Engineer: What surface of the target does the binder cover?

Analyst: A patch of helix, strand and loop on an HNH endonuclease signature motif containing protein from Enterobacteriaceae, where aromatic side chains lie among charged and polar ones. The structures and binding outcomes here are all computed predictions, not measurements.

Engineer: The target sequence is: MTKTQIELEEVRDRLTICSGYEWEIYPKNNRYIVSEYGEIYTTIGKGRILKPSVMKSGYIRYNLENGHEYIHRIVSFTFWGDQTEDGLEVDHIDRNKSNNHYTNLRWVTRKENCNNRGRRSKK

The starting nanobody, numbered sequentially along its chain, is: QVQLVESGGGLVRPGGSLRLSCAASGSDFKLNILGWYRQAPGKQRELVARILASGSTNYADSVKGRFTISRDNAKNAVYLQMNSLKPEDTAVYYCNAEDQYTPNGDYWGQGTQVTVSS

Predicted starting complex, target first:
């Protein structure tokens, strides 16, 4: 792991320098590096930027080595930590499902998530 | 609500060292993203170092190998060890905490002056 971790940090740092914004190693699978905007670089093979799928719901999803995962969850796990054991879900603060910048994401209760949606529908 | 207080700034010769400390009150730091920023006269505030809750760190190129950010969640504190200081490091240094529940807002300390001069 030490050799792989050093190599991963070098790739992360290069991505950060080249893009001008932060990239971080995905804590649930260190073969992926995640930008603050929700881009994913895979270190598998020669390495590349992954292409997402836009779901009918409007959520953005990636096919990772161990299955599918939504980018808002990936970004939140990476930058904020995993709070799923506390029964929380990831909320888009501005209600834009395509805006997966980590500052637009927060872990909330289901009730708080529903309140964010409902306020717009009443107007 | 987080309140941040920096300490440890001062005057130091080139090649010297300082350790900045930032203590938080009002809430638990352990889930926050923490950082040190600096602003020299006439310049924009710039990132110096950042540390995630996971312990992952990032540094400005100008300080890599000389500065070390660390956190102590039990004390609600973040630190910046600054070694091999240069006159170009002269600035006001600010502690920063990013909280997912404060939209469009970071918490900032009031700043501590670091002056590197012969």
């Amino acid at each position: 792991m030490t050799k792989t971790q050093i190599e991963l940090e070098e790739v992360r740092d290069r991505l950060t320098i080249c893009s001008g914004y932060e990239w971080e190693i995905y804590p649930k699978n260190n073969r992926y590096i995640v930008s603050e905007y929700g881009e994913i670089y895979t270190t598998i093979g020669k390495g590349r930027i992954l292409k997402p799928s836009v779901m009918k719901s409007g959520y953005i999803r990636y096919n990772l080595e161990n299955g599918h995962e939504y980018i808002h969850r990936i970004v939140s796990f990476t930058f904020w930590g995993d709070q799923t054991e506390d029964g929380l879900e990831v909320d888009h603060i501005d209600r834009n499902k395509s805006n997966n910048h980590y500052t637009n994401l927060r872990w909330v209760t289901r009730k708080e998530n529903c309140n964010n949606r409902g306020r717009r529908s009443k107007k | 609500q987080v309140q941040l207080v920096e300490s440890g700034g001062g005057l130091v010769r080139p090649g010297g060292s300082l350790r900045l400390s930032c203590a938080a009150s009002g809430s638990d730091f352990k889930l926050n993203i923490l950082g040190w920023y600096r602003q020299a006269p006439g310049k924009q505030r710039e990132l110096v170092a950042r540390i995630l809750a996971s312990g992952s760190t990032n540094y400005a190129d100008s300080v890599k190998g000389r500065f070390t950010i660390s956190r102590d969640n039990a004390k609600n504190a973040v630190y910046l060890q600054m070694n091999s200081l240069k006159p170009e490091d002269t600035a006001v240094y600010y502690c920063n905490a990013e909280d997912q529940y404060t939209p469009n807002g970071d918490y900032w300390g009031q700043g501590t002056q670091v002056t590197v001069s012969s």

Round one makes S54T in CDR2. What happens?

Analyst: The predicted effect is positive, so it enters the working design. Serine has no steady contact, while threonine grazes target F77, T78 and G81. Its extra methyl may fill a little space.

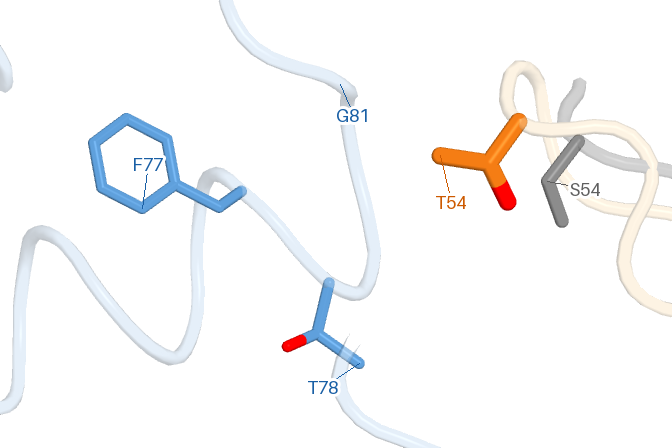
S54T near target F77, T78 and G81, with the old side chain gray, the new one orange and target residues blue. These views use one predicted model apiece and draw its polar contacts as dashes; the text goes by what most predictions agree on, which may be fewer bonds.

Engineer: What about L31Y+N58Y+E98I, one substitution in each CDR?

Analyst: Predicted affinity is lower, and the set is dropped. Y31 keeps leucine's packing on target Q83 and adds a hydrogen bond to D86. However, Y58 loses asparagine's hydrogen bonds to target R12, E22 and E24, and binder E98 and R50 both lose theirs to target Y102. Those polar losses may outweigh the gain.

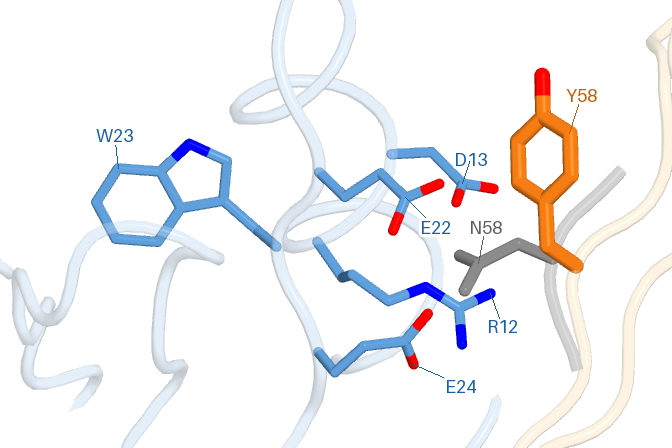
N58Y with target R12, D13, E22, W23 and E24.

Engineer: And L31M, in CDR1?

Analyst: Predicted binding is essentially unchanged, so leucine stays. Methionine, another nonpolar side chain, rests on target Q83 just as leucine does.

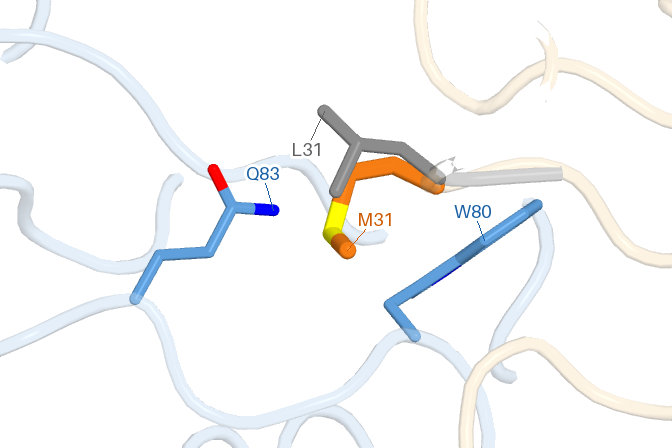
L31M with target W80 and Q83.

Engineer: How does Q100L in CDR3 fare?

Analyst: It is predicted to bind far worse and is discarded. Glutamine lies against target W80 and R106 and hydrogen-bonds to the backbone of W107. Leucine has no amide for such bonding, which may explain the loss, but the variant cannot be placed reliably on the target.

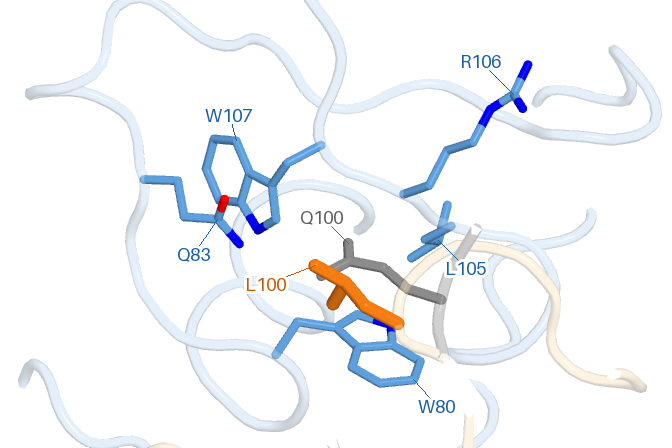
Q100L laid onto the earlier design's pose, with target W80, Q83, L105, R106 and W107.

Engineer: What does L31Y do alone?

Analyst: It is predicted to boost binding and is kept. The ring packs on target Q83, and the hydroxyl can reach D86, which leucine cannot bond to. Binder T54 also settles against target P27, though N58 loses its bonds to R12 and E22. This suggests round two's loss comes from N58Y, E98I or both.

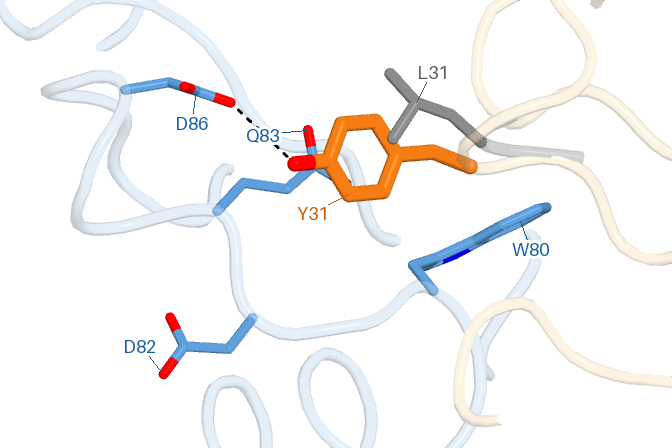
L31Y with target W80, D82, Q83 and D86.

Engineer: Next is D28G, in CDR1.

Analyst: The predicted effect is neutral, and it is not adopted. Neither aspartate nor glycine makes steady contact with the target.

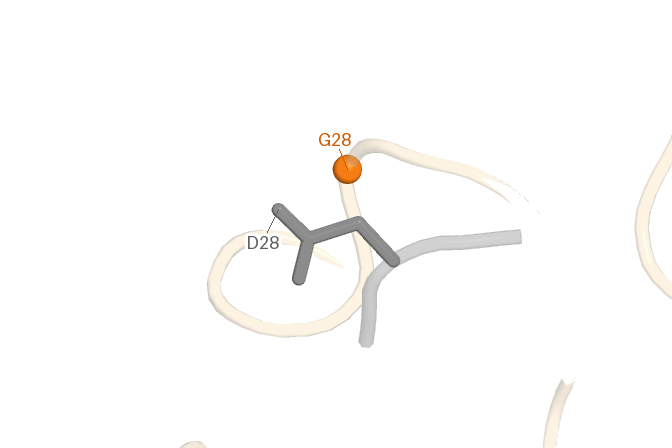
D28G, with no target residue close enough to draw.

Engineer: What comes of L52F in CDR2?

Analyst: That variant is a poorer predicted binder, so leucine remains. Leucine packs on target E24 and F79, and phenylalanine adds E22. A bulky ring may suit this acidic spot less well, but the contacts alone don't explain the drop.

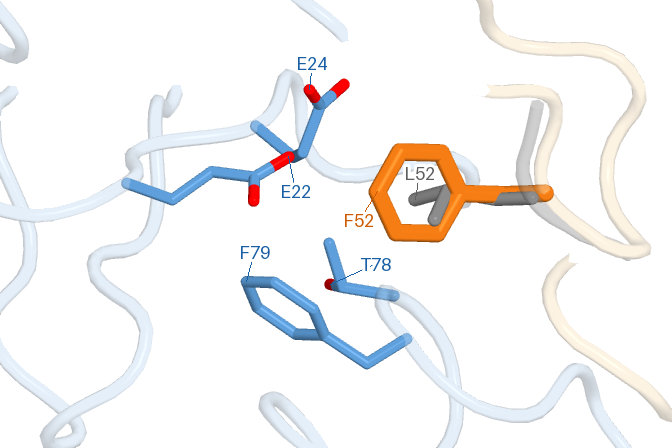
L52F with target E22, E24, T78 and F79.

Engineer: And R50L, in the same loop?

Analyst: Predicted affinity is far lower, so arginine stays. It forms a salt bridge with target E22 and a hydrogen bond to Y102. Leucine can make neither and only brushes E24, and the binder shifts its pose. A nonpolar side chain seems ill suited to these partners.

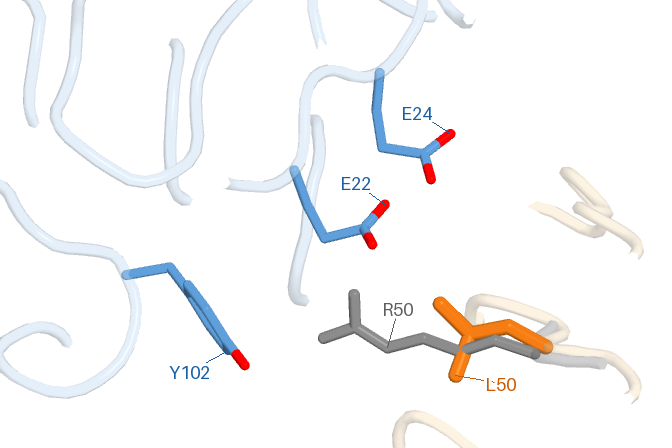
R50L with target E22, E24 and Y102.

Engineer: What about L52P+Y101L?

Analyst: The pair is predicted to diminish binding sharply and is dropped. P52 keeps target E24 but loses F79. In CDR3, Y101 packs on target R106 and W107 and bonds to the W107 backbone, whereas leucine only skims W107. Either substitution could be responsible.

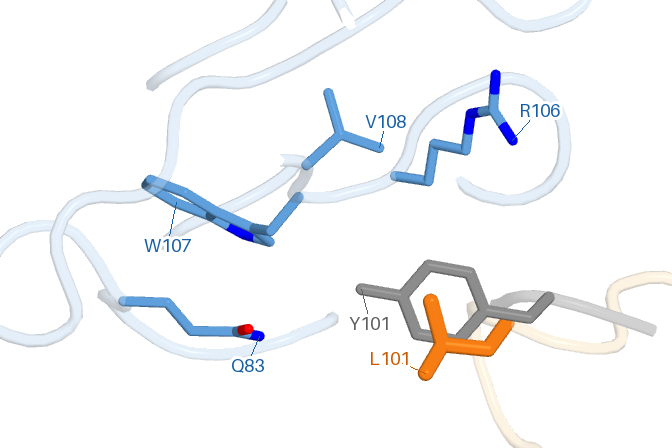
Y101L with target Q83, R106, W107 and V108.

Engineer: How does D106Q in CDR3 turn out?

Analyst: Predicted affinity holds level, and the working design stands. Neither side chain engages the target, so removing the charge seems to matter little.

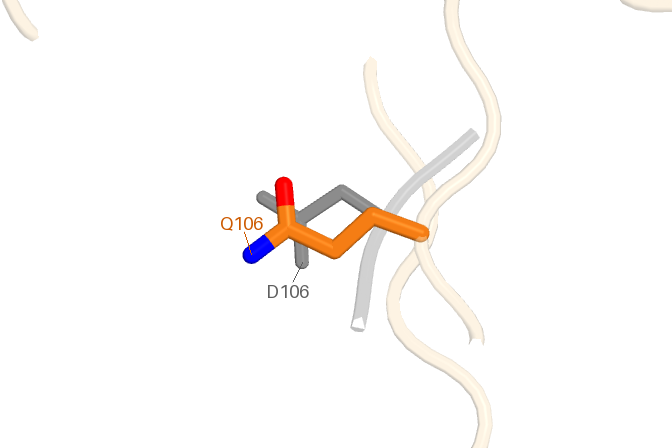
D106Q, with no target residue near enough to show.

Engineer: And N58R+D99S?

Analyst: This is a better predicted binder, and both carry forward. Asparagine bonds only to target E24. The longer, positive arginine forms salt bridges with D13 and E24, bonds to the W23 backbone and packs on T16 and R12, despite R12's like charge. Binder residue 99 just grazes target W80 before and after. The contacts point toward R58, but this round cannot separate the two.

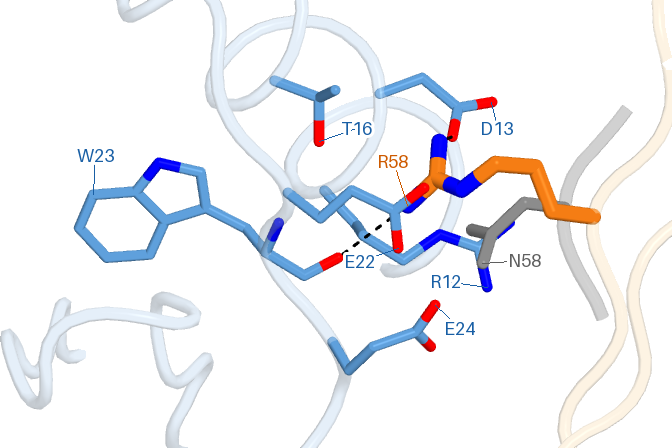
N58R with target R12, D13, T16, E22, W23 and E24.

Engineer: What follows from I33F+R50N+S56P?

Analyst: The predicted effect is strongly negative, and none is kept. F33 in CDR1 adds target F79 to isoleucine's packing on W80 and Y102. But N50 loses arginine's links to E22 and Y102, and P56, lacking serine's hydroxyl, merely rests on E24 instead of bonding to it. The combined polar losses may be the cause.

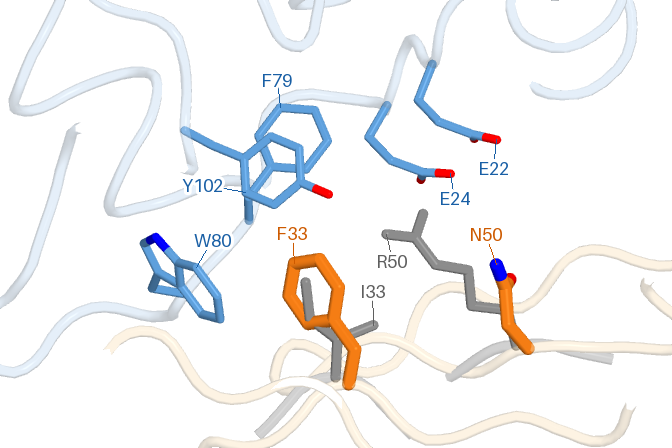
I33F and R50N with target E22, E24, F79, W80 and Y102.

Engineer: And Y31N+R50N+S56N?

Analyst: It is predicted to bind about as well, so the working design stays. N31 keeps target Q83 and trades the D86 bond for one to the W80 backbone. N50 hardly reaches E22, and N56 bonds to the I25 backbone instead of E24. The new bonds may compensate. Binder R50 is thus replaceable in some settings, and R50N alone may not explain the previous round.

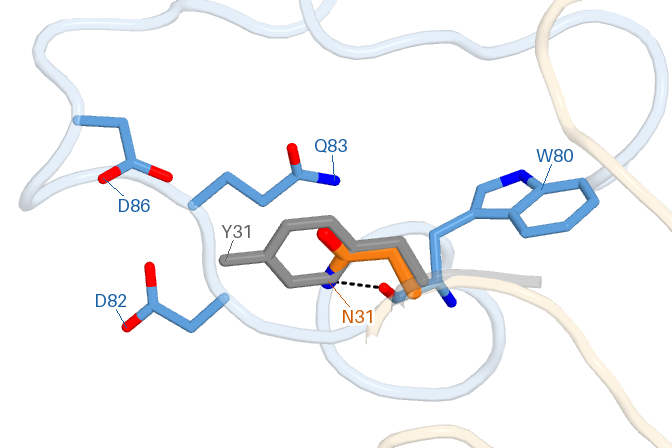
Y31N with target W80, D82, Q83 and D86.

Engineer: What does Y31D do?

Analyst: It is predicted to bind worse, so tyrosine remains. Aspartate hydrogen-bonds to target Q83 but gives up the packing there and the bond to D86, whose negative charge may also repel it. Binder T54 loses touch with target P27.

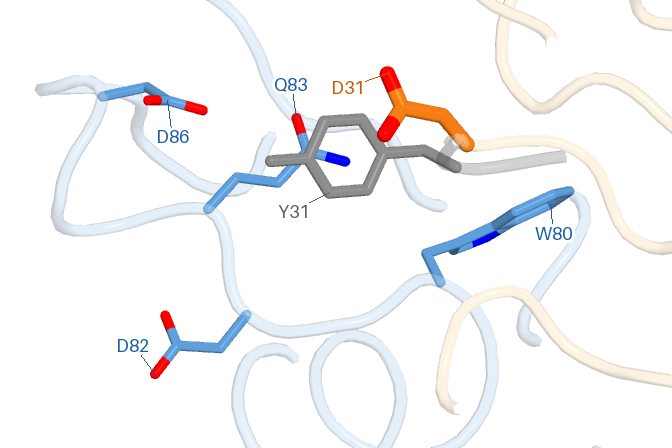
Y31D with target W80, D82, Q83 and D86.

Engineer: Next comes Y31F+I33A+Y101L.

Analyst: Predicted affinity is lower, and all are dropped. F31 still packs on target Q83 but has no hydroxyl for D86. The small A33 loses Y102 and scarcely meets W80, while L101 loses R106 and the W107 backbone. Each removes something, so blame cannot be assigned.

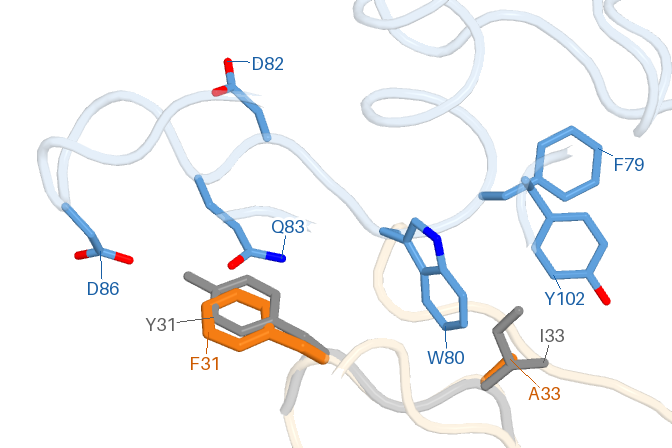
Y31F and I33A with target F79, W80, D82, Q83, D86 and Y102.

Engineer: How about D28G+N32L+A53P?

Analyst: The set is predicted to boost binding and joins the working design. In CDR2, alanine only brushes target W80 and G81, whereas proline packs on W80 and may stiffen the loop. Binder positions 28 and 32 have no steady contact before or after. D28G alone is neutral earlier, suggesting A53P or N32L matters, though neither is isolated.

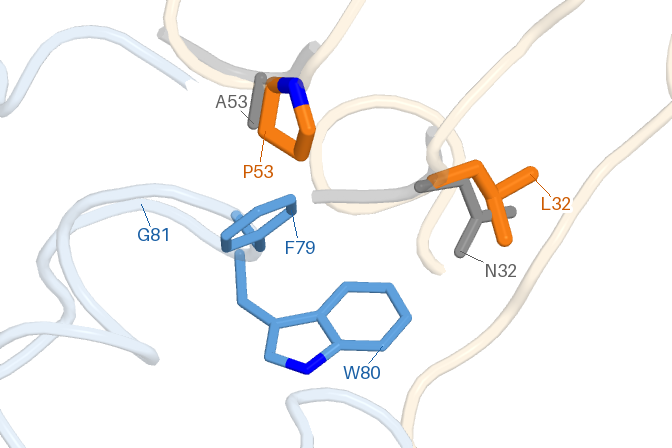
A53P and N32L with target F79, W80 and G81.

Engineer: And T54S+R58S?

Analyst: Predicted binding hardly moves, and the pair is not adopted. S54 packs on target P27 as threonine does. S58 gives up arginine's salt bridges, now with D13, E22 and E24, plus its T16 and W23 contacts, while binder I33 gains target F79. Relief from the repulsion near R12 might offset some loss, but the contacts don't fully account for the result.

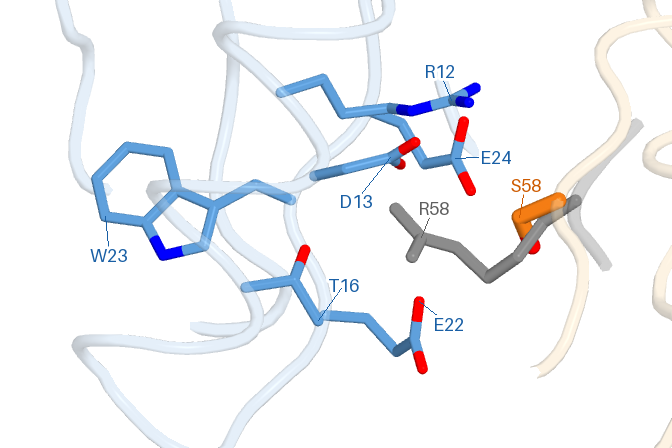
R58S with target R12, D13, T16, E22, W23 and E24.

Engineer: What about L52N?

Analyst: The predicted effect is negative, so leucine is retained. It packs on target E24, while the polar asparagine only skims E24, T78 and F79. Together with L52F, this suggests a preference for a medium-sized nonpolar side chain.

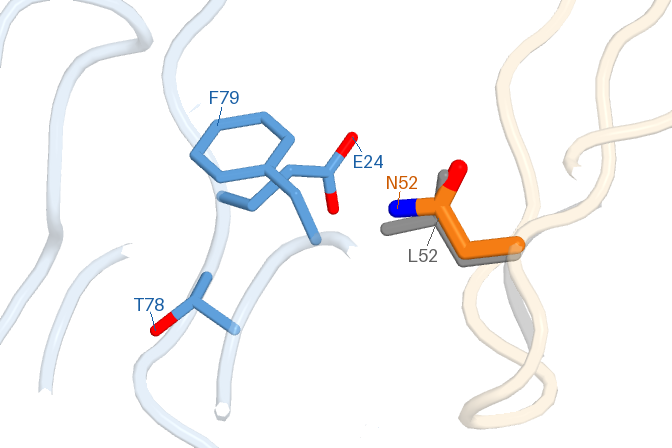
L52N with target E24, T78 and F79.

Engineer: Which design is best overall?

Analyst: The one carrying D28G+L31Y+N32L+A53P+S54T+N58R+D99S. It is predicted to bind far better than the start, with a confidently modelled interface.

Its sequence is: QVQLVESGGGLVRPGGSLRLSCAASGSGFKYLILGWYRQAPGKQRELVARILPTGSTRYADSVKGRFTISRDNAKNAVYLQMNSLKPEDTAVYYCNAESQYTPNGDYWGQGTQVTVSS

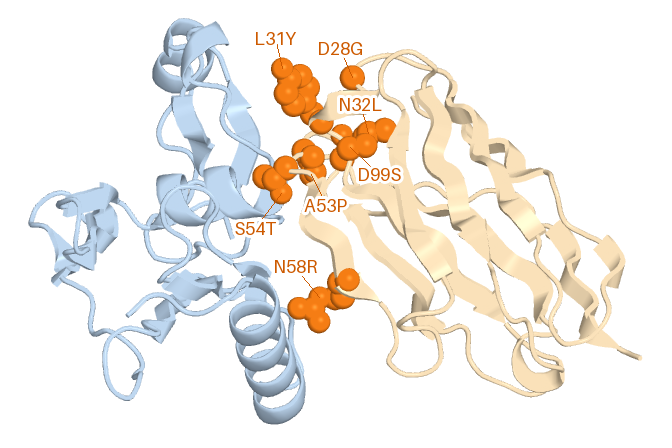
The final complex, with the target pale blue, the binder pale orange and side chains that differ from the start as orange spheres.

Engineer: What does this target want from a binder?

Analyst: The predictions favor packing around target W80, flanked by polar contacts. Binder Q100 is favored against W80, R106 and the W107 backbone, and Y31 spans target Q83 and D86. Binder I33, P53 and Y101 add packing and E98 bonds to target Y102, though these are changed only in combinations.

By target E22 and E24, the predictions favor binder R50 for its salt bridge and L52 for its fit, with S56 supplying a hydrogen bond. Binder R58 complements this acidic patch but appears dispensable, as does T54's methyl in the later design.

They disfavor leucine at binder positions 50 and 100, aspartate at 31, and phenylalanine or asparagine at 52. Combinations that strip polar contacts without replacing them usually lower predicted affinity.